Client: The target is an ester cyclase from an Acidimicrobiaceae bacterium.

Target sequence: MTDKRSKPNVERLYECLTDGRYEEARTFLHPDYHSNTQPYETSADALFEEVEAIKQAMTSLKRETILTMVDGDMEVILQRVEGIDPSSGDTVAYRSADFFRKAGDGRFIEHWDAITFDGDDLFDSIEL

Starting minibinder: MRVRIKFEGKPLSDNKLDLEVSAYIFDDNGNLVAIEEMHAIGTPTEVAEALIELHQFVREKMSQ

Co-folded model of the target and the binder:
């Protein structure tokens, strides 16, 4: 039953992060979790701090999964995130491509990303 | 300096990904002073490894 409905772990991780369920999110992350592209993201707690800052900068946050791919120990999620800037009331959005490598125990240990913000004149046309 | 990232990505057959990433770097007056581009086609591992070089370039420019 549950295996027919199982989501990739990367999608489950982002659901937890979006909802602020950081204890549950931690269960997907290896103790040595870190980003290879974001030098501040050196631990699960560093990730949670950044996610919390984003949620404060973008209220009413919504997430749309555009693509999920699982290939061996790698999981990839491309997504669009939208919310409201509380200081201006404007809609703000970004897209991210996030790559995670699983350690031998199945928990994510390495992260790479690229992020594009919507609404910039240079990036008004956004495609995935 | 300020950077803007644009990426376009799509799945291909056989667990391959086609990802194009462009970094546009602007000075404090808003002038575009550098563009760095990466176009990676491959497995998720191959594409992820390519992102590191782009981010290193951007970080070096932003520290100037």

Consultant: Every structure and binding outcome here is predicted, not measured.

Client: What does p.His55Gln do in the binder's helix?

Consultant: It is predicted to impair binding severely. His55 rests against target Thr37, and with glutamine the binder cannot be placed reliably. The flat ring may supply a fit that a flexible amide lacks. The starting design remains the incumbent.

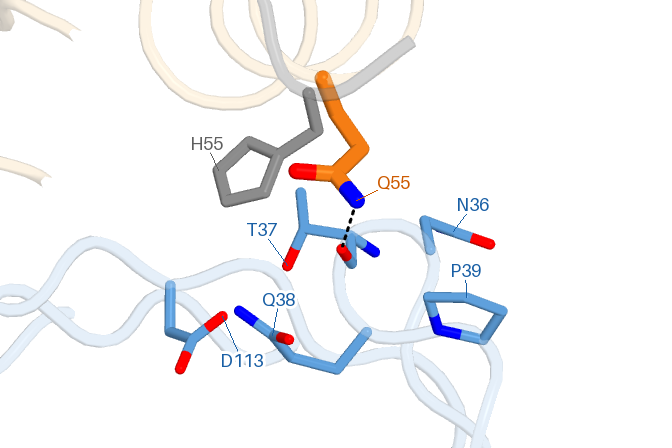
The p.His55Gln swap, old side chain gray and new orange, with target residues including Thr37 and Asp113 in blue. Dashes in these pictures mark polar contacts in a single prediction; the text goes by what most predictions agree on, which may be fewer bonds.

Client: And p.Pro44His, early in that helix?

Consultant: A large predicted loss. Pro44 nestles among target Met69, Asp71, Met74 and Val76, whereas the mutant has no dependable docking position. Histidine is probably too big and polar for that niche.

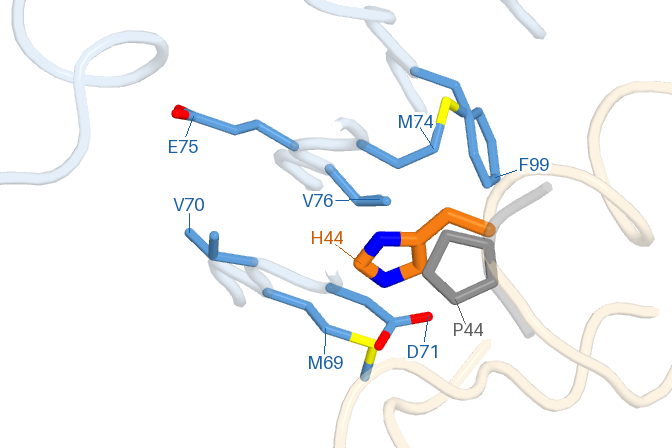
Overlaid on the earlier pose, p.Pro44His near target Met69, Asp71, Met74 and Val76.

Client: What about p.Ile5Tyr in the first strand?

Consultant: It comes out far behind in the prediction. Ile5 makes a backbone hydrogen bond to target Thr116. The mutant's placement is uncertain, but a bulky ring might disturb that strand pairing.

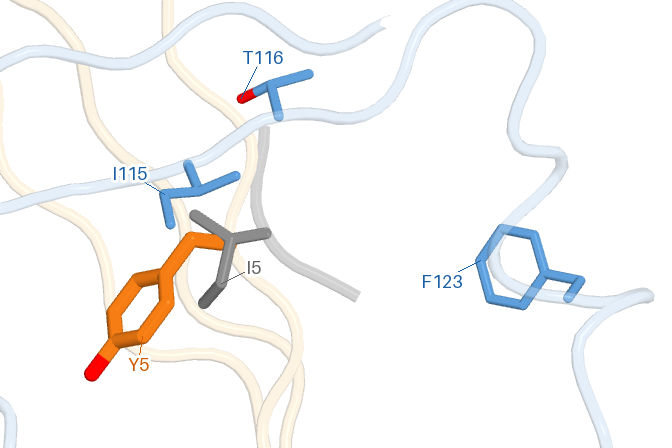
The p.Ile5Tyr swap beside target Ile115, Thr116 and Phe123.

Client: Further along the strand, p.Gly9Glu?

Consultant: This is predicted to weaken binding sharply. Gly9 only grazes target Leu78, Glu127 and Leu128, and glutamate yields no convincing complex. There may be little room for a side chain, particularly a charged one.

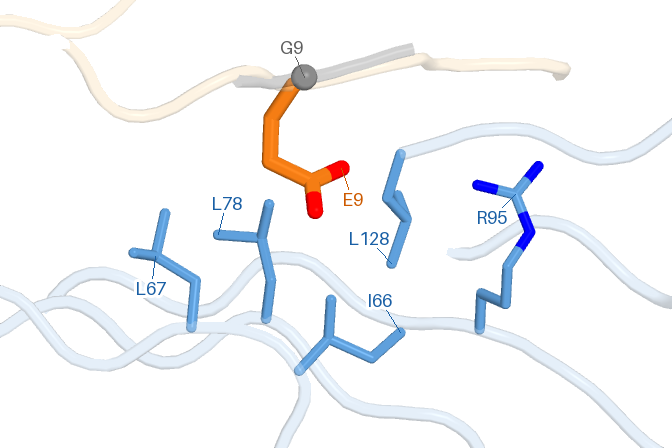
The p.Gly9Glu swap on the earlier pose, near target Leu78, Arg95 and Leu128.

Client: Next door, p.Glu8Gln?

Consultant: Predicted binding is essentially unchanged, so the incumbent stays. Glutamine removes a like-charge encounter with target Glu127 but finds no lasting partner, and binder Arg4 loses target Phe123. These effects may cancel or simply be small.

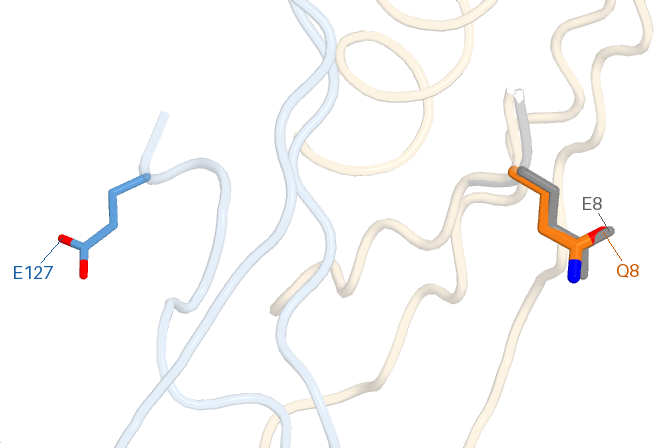
The p.Glu8Gln swap beside target Glu127.

Client: Back in the helix, p.Ala48Phe?

Consultant: The modelled interface deteriorates badly. Ala48 lies against target Phe99 and Trp112, while the mutant finds no reliable seat. A rigid aromatic ring probably overfills the space.

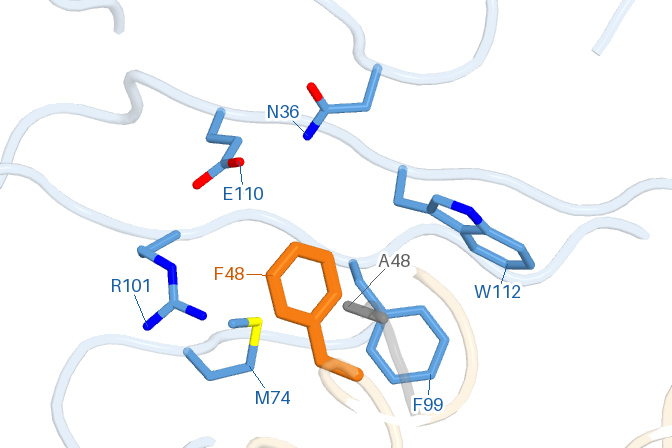
The p.Ala48Phe swap among target Met74, Phe99 and Trp112.

Client: How do p.Arg4Lys and p.His55Asn fare together?

Consultant: They give a predicted loss. Arg4, in the first strand, forms a salt bridge with target Asp120 and leans on Phe123. Lysine keeps the charge but holds neither partner. Asn55 still meets target Thr37, though either swap could be responsible.

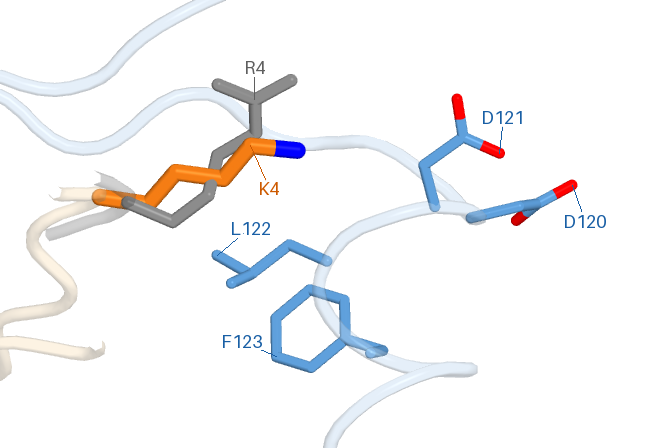
The p.Arg4Lys swap near target Asp120 and Phe123.

Client: And p.Lys6Arg with p.Glu8Val, both in the first strand?

Consultant: The prediction is about level, and neither is kept. Position 6 trades packing against target Phe123 for a glancing touch on Thr116, and Val8 leaves target Glu127. Binder Ala48 gains a backbone hydrogen bond to target Trp112, without net benefit.

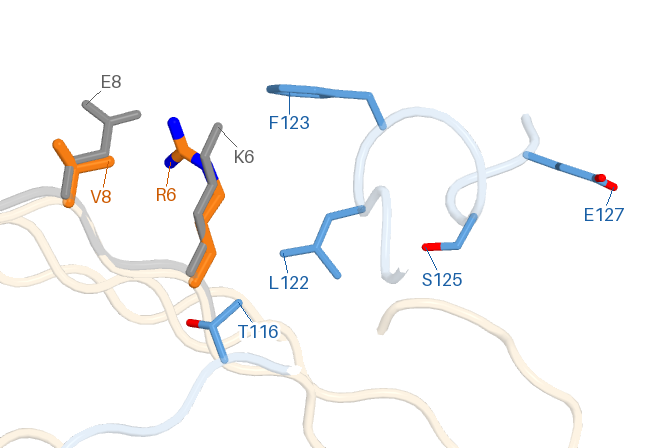
The p.Lys6Arg and p.Glu8Val swaps near target Thr116, Phe123 and Glu127.

Client: What of p.Pro11Lys, late in that strand?

Consultant: It is predicted to strengthen binding greatly, and this mutant becomes the incumbent. Contact shifts from target Leu67 to Met69. Lysine's long hydrocarbon stem may suit methionine, and removing proline frees a backbone NH, which may favor a regular strand.

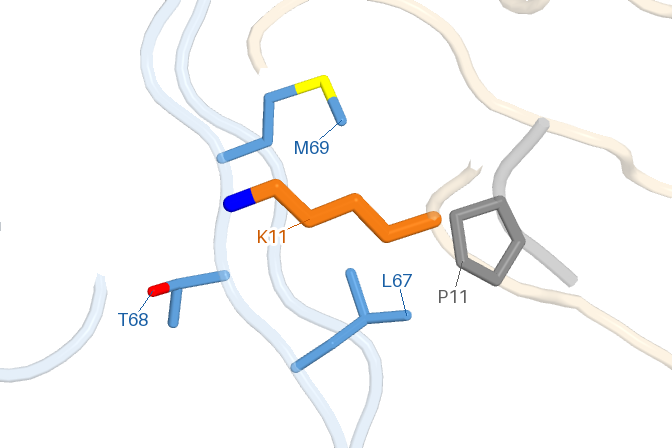
The p.Pro11Lys swap alongside target Leu67, Thr68 and Met69.

Client: Then p.Asp18Glu in the second strand, with p.Phe57Lys in the helix?

Consultant: A predicted gain, so both carry forward. Neither position steadily touches the target before or after, while binder Leu17 loses target Val76 and binder Ile52 loses target Trp112. The contacts do not explain this result.

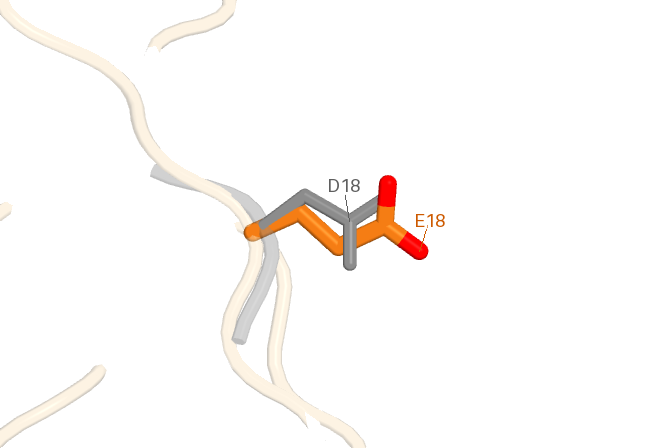
The p.Asp18Glu swap, with no target residue near enough to draw.

Client: How does p.Gly9Ala compare?

Consultant: It comes out behind in the prediction. The added methyl turns a faint touch on target Leu78 into real packing, and binder Ile52 shifts from target Asn36 to Trp112. As with glutamate, any side chain here may nudge the binder out of position.

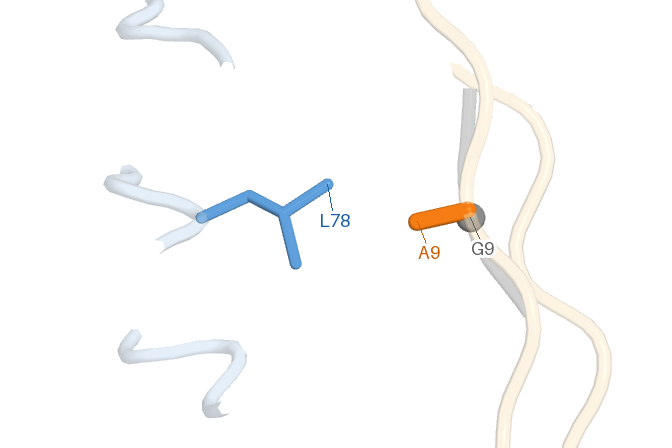
The p.Gly9Ala swap beside target Leu78.

Client: And p.Arg2Ile with p.Lys11Ile?

Consultant: The pair is predicted to impair binding. Position 2, early in the first strand, stays off the interface. Ile11 reaches both target Leu67 and Met69, but binder Leu51 loses target Asp113. Neither swap can be blamed alone.

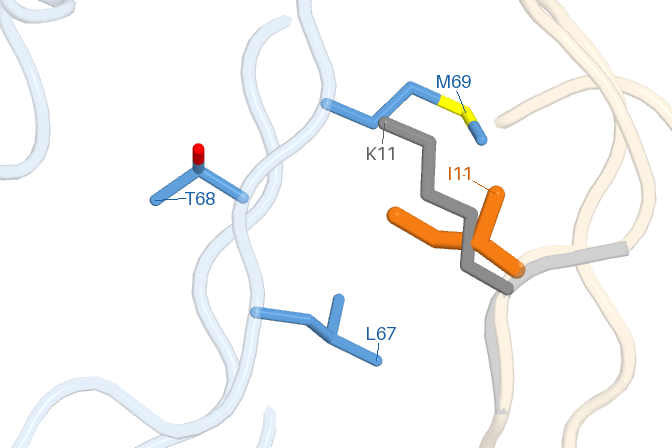
The p.Lys11Ile swap alongside target Leu67, Thr68 and Met69.

Client: What does p.His55Asn do by itself?

Consultant: The modelled interface deteriorates. Asparagine keeps the contact with target Thr37, while binder Ile52 exchanges target Asn36 for Trp112. With glutamine also unfavorable, histidine's ring seems to offer something amides cannot.

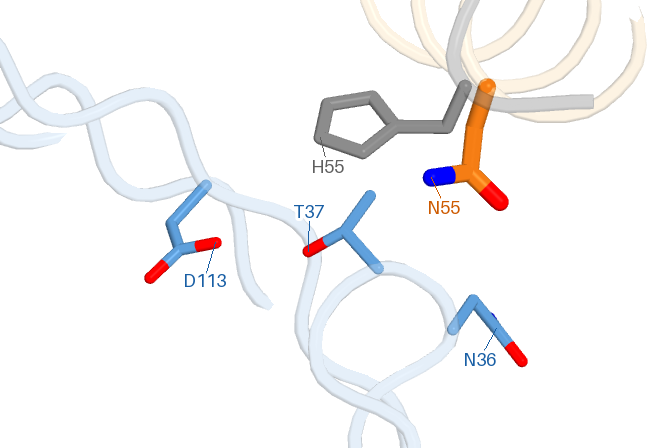
The p.His55Asn swap near target Asn36, Thr37 and Asp113.

Client: Elsewhere in the helix, p.Val47Met?

Consultant: A predicted tie, so valine stays. Both side chains lie against target Phe99. Binder Phe7 and Leu17 pick up packing while Ala48 and Leu51 shed some, suggesting that the longer hydrophobic chain merely redistributes contact.

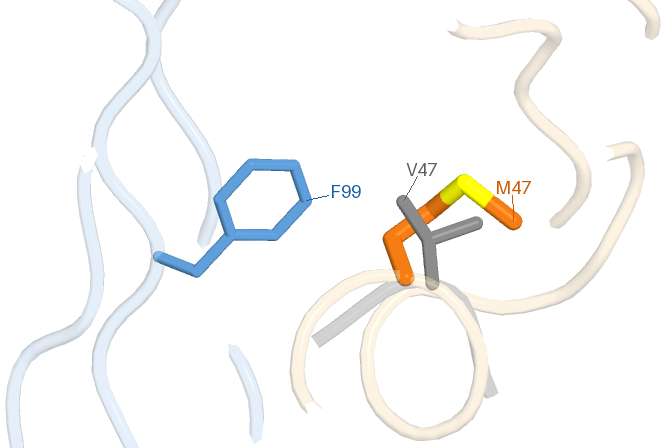
The p.Val47Met swap beside target Phe99.

Client: What about p.Asp14Thr in the loop, with p.Leu19Ala in the second strand?

Consultant: They are predicted to weaken binding greatly. Position 14 skims target Met69 and Val70 either way. Ala19 cannot reach target Phe99 as leucine does, and binder Phe7 loses packing with target Arg95, Ser96 and Thr116. A hydrophobic gap is plausible, though the swaps are not separated.

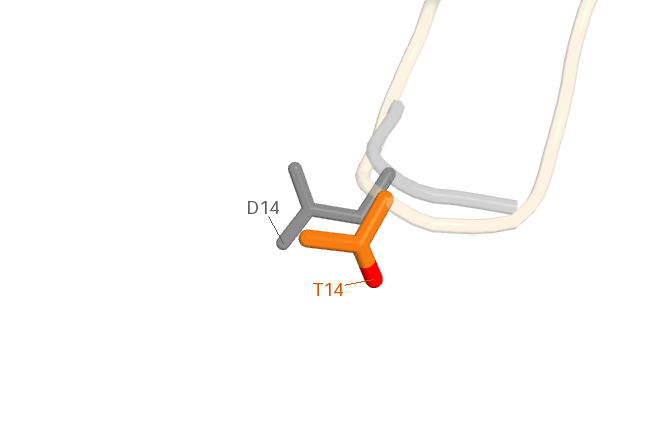
The p.Asp14Thr swap, with no target residue within drawing range.

Client: And p.Arg2His with p.Lys10Leu, in the first strand?

Consultant: A large predicted loss. Position 2 again has no steady partner. Lys10 brushes target Leu67, whereas Leu10 settles against Leu78. Meanwhile binder Ile5 loses its backbone hydrogen bond to target Thr116, and binder Lys11 leaves target Met69, so the pair may pull the strand out of alignment.

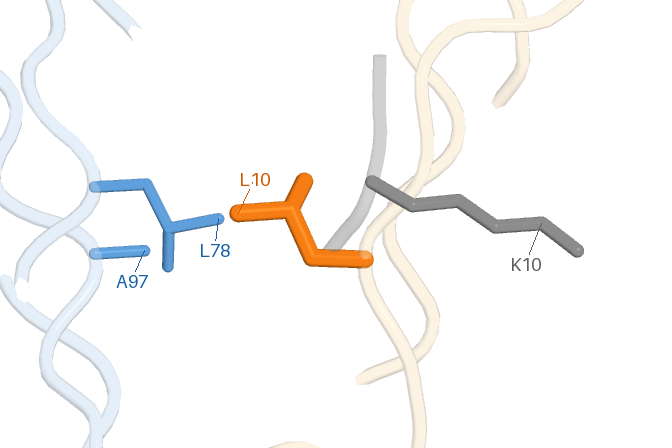
The p.Lys10Leu swap near target Leu78 and Ala97, with the old binder overlaid on the new pose.

Client: How does p.Ala48Leu fare?

Consultant: The modelled interface improves, and Leu48 joins the incumbent. It keeps target Phe99 and Trp112 and adds Met74, apparently filling space without phenylalanine's bulk. Among other shifts, binder Lys11 gains a hydrogen bond to the backbone of target Thr68, while binder Asn15 loses packing with target Asp71.

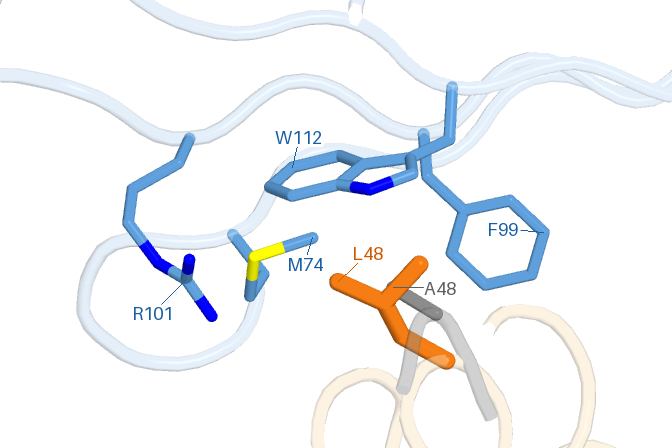
The p.Ala48Leu swap among target Met74, Phe99 and Trp112.

Client: What about p.Lys11Asn with p.Leu48Ile?

Consultant: That mutant comes out far behind in the prediction. It has no trustworthy placement. Shorter asparagine might miss target Thr68 and Met69, and isoleucine, branching nearer the backbone, might fit poorly against target Met74, Phe99 and Trp112. Their separate effects are unknown.

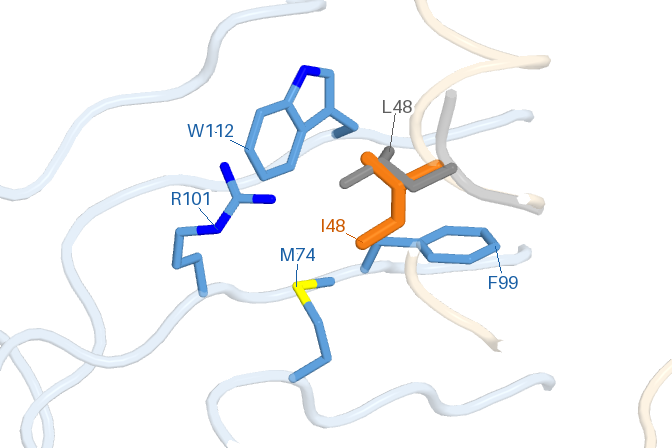
The p.Leu48Ile swap on the earlier pose, among target Met74, Phe99 and Trp112.

Client: And p.Leu51Ala, a helical turn along?

Consultant: It is predicted to impair binding heavily. Alanine touches target Ala114 but gives up Phe99, and binder His55 loses its hydrogen bond to the backbone of target Asp113. Leucine's bulk probably keeps the helix seated.

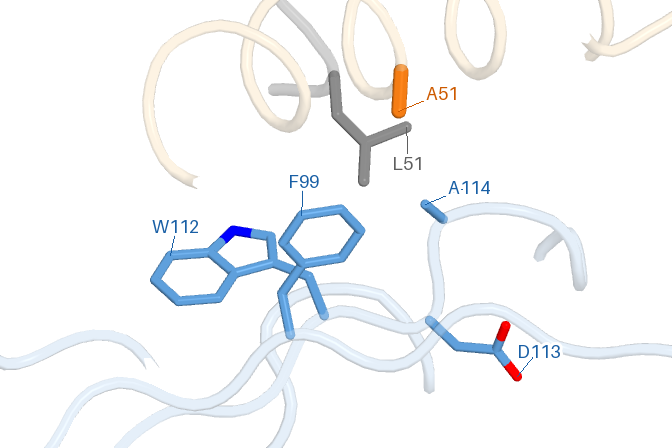
The p.Leu51Ala swap near target Phe99, Asp113 and Ala114.

Client: Which design is best overall?

Consultant: The incumbent carrying p.Pro11Lys, p.Asp18Glu, p.Ala48Leu and p.Phe57Lys. It comes out far ahead of the start in the prediction, with a confidently modelled interface.

Its sequence: MRVRIKFEGKKLSDNKLELEVSAYIFDDNGNLVAIEEMHAIGTPTEVLEALIELHQKVREKMSQ

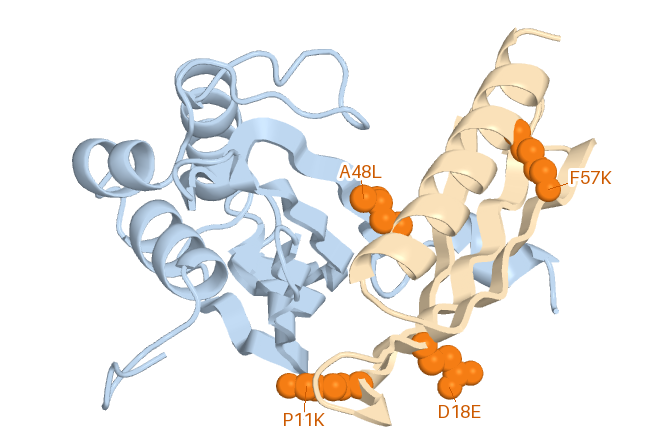
The final complex, target pale blue and binder pale orange, with side chains that differ from the start as orange spheres.

Client: So what does this target want from a binder?

Consultant: The predictions favor aliphatic side chains around target Phe99, supplied by binder Leu17, Leu19, Val47, Leu48 and Leu51. Size matters: position 47 tolerates methionine, position 48 prefers leucine to alanine or phenylalanine, and position 51 suffers when trimmed. Flanking these on the helix, they favor compact Pro44 near target Met74, and His55 by target Thr37 and Asp113.

On the binder's first strand, the favored design has Ile5 and Phe7 making backbone hydrogen bonds to target Thr116 and Arg95, Arg4 pairing with target Asp120, glycine at position 9, and Lys11 reaching target Thr68 and Met69. Binder positions 6 and 8 appear more forgiving. The predictions argue against tyrosine at 5, added side chains at 9, proline at 11, histidine at 44, amides at 55, and hollowing out the cluster around target Phe99.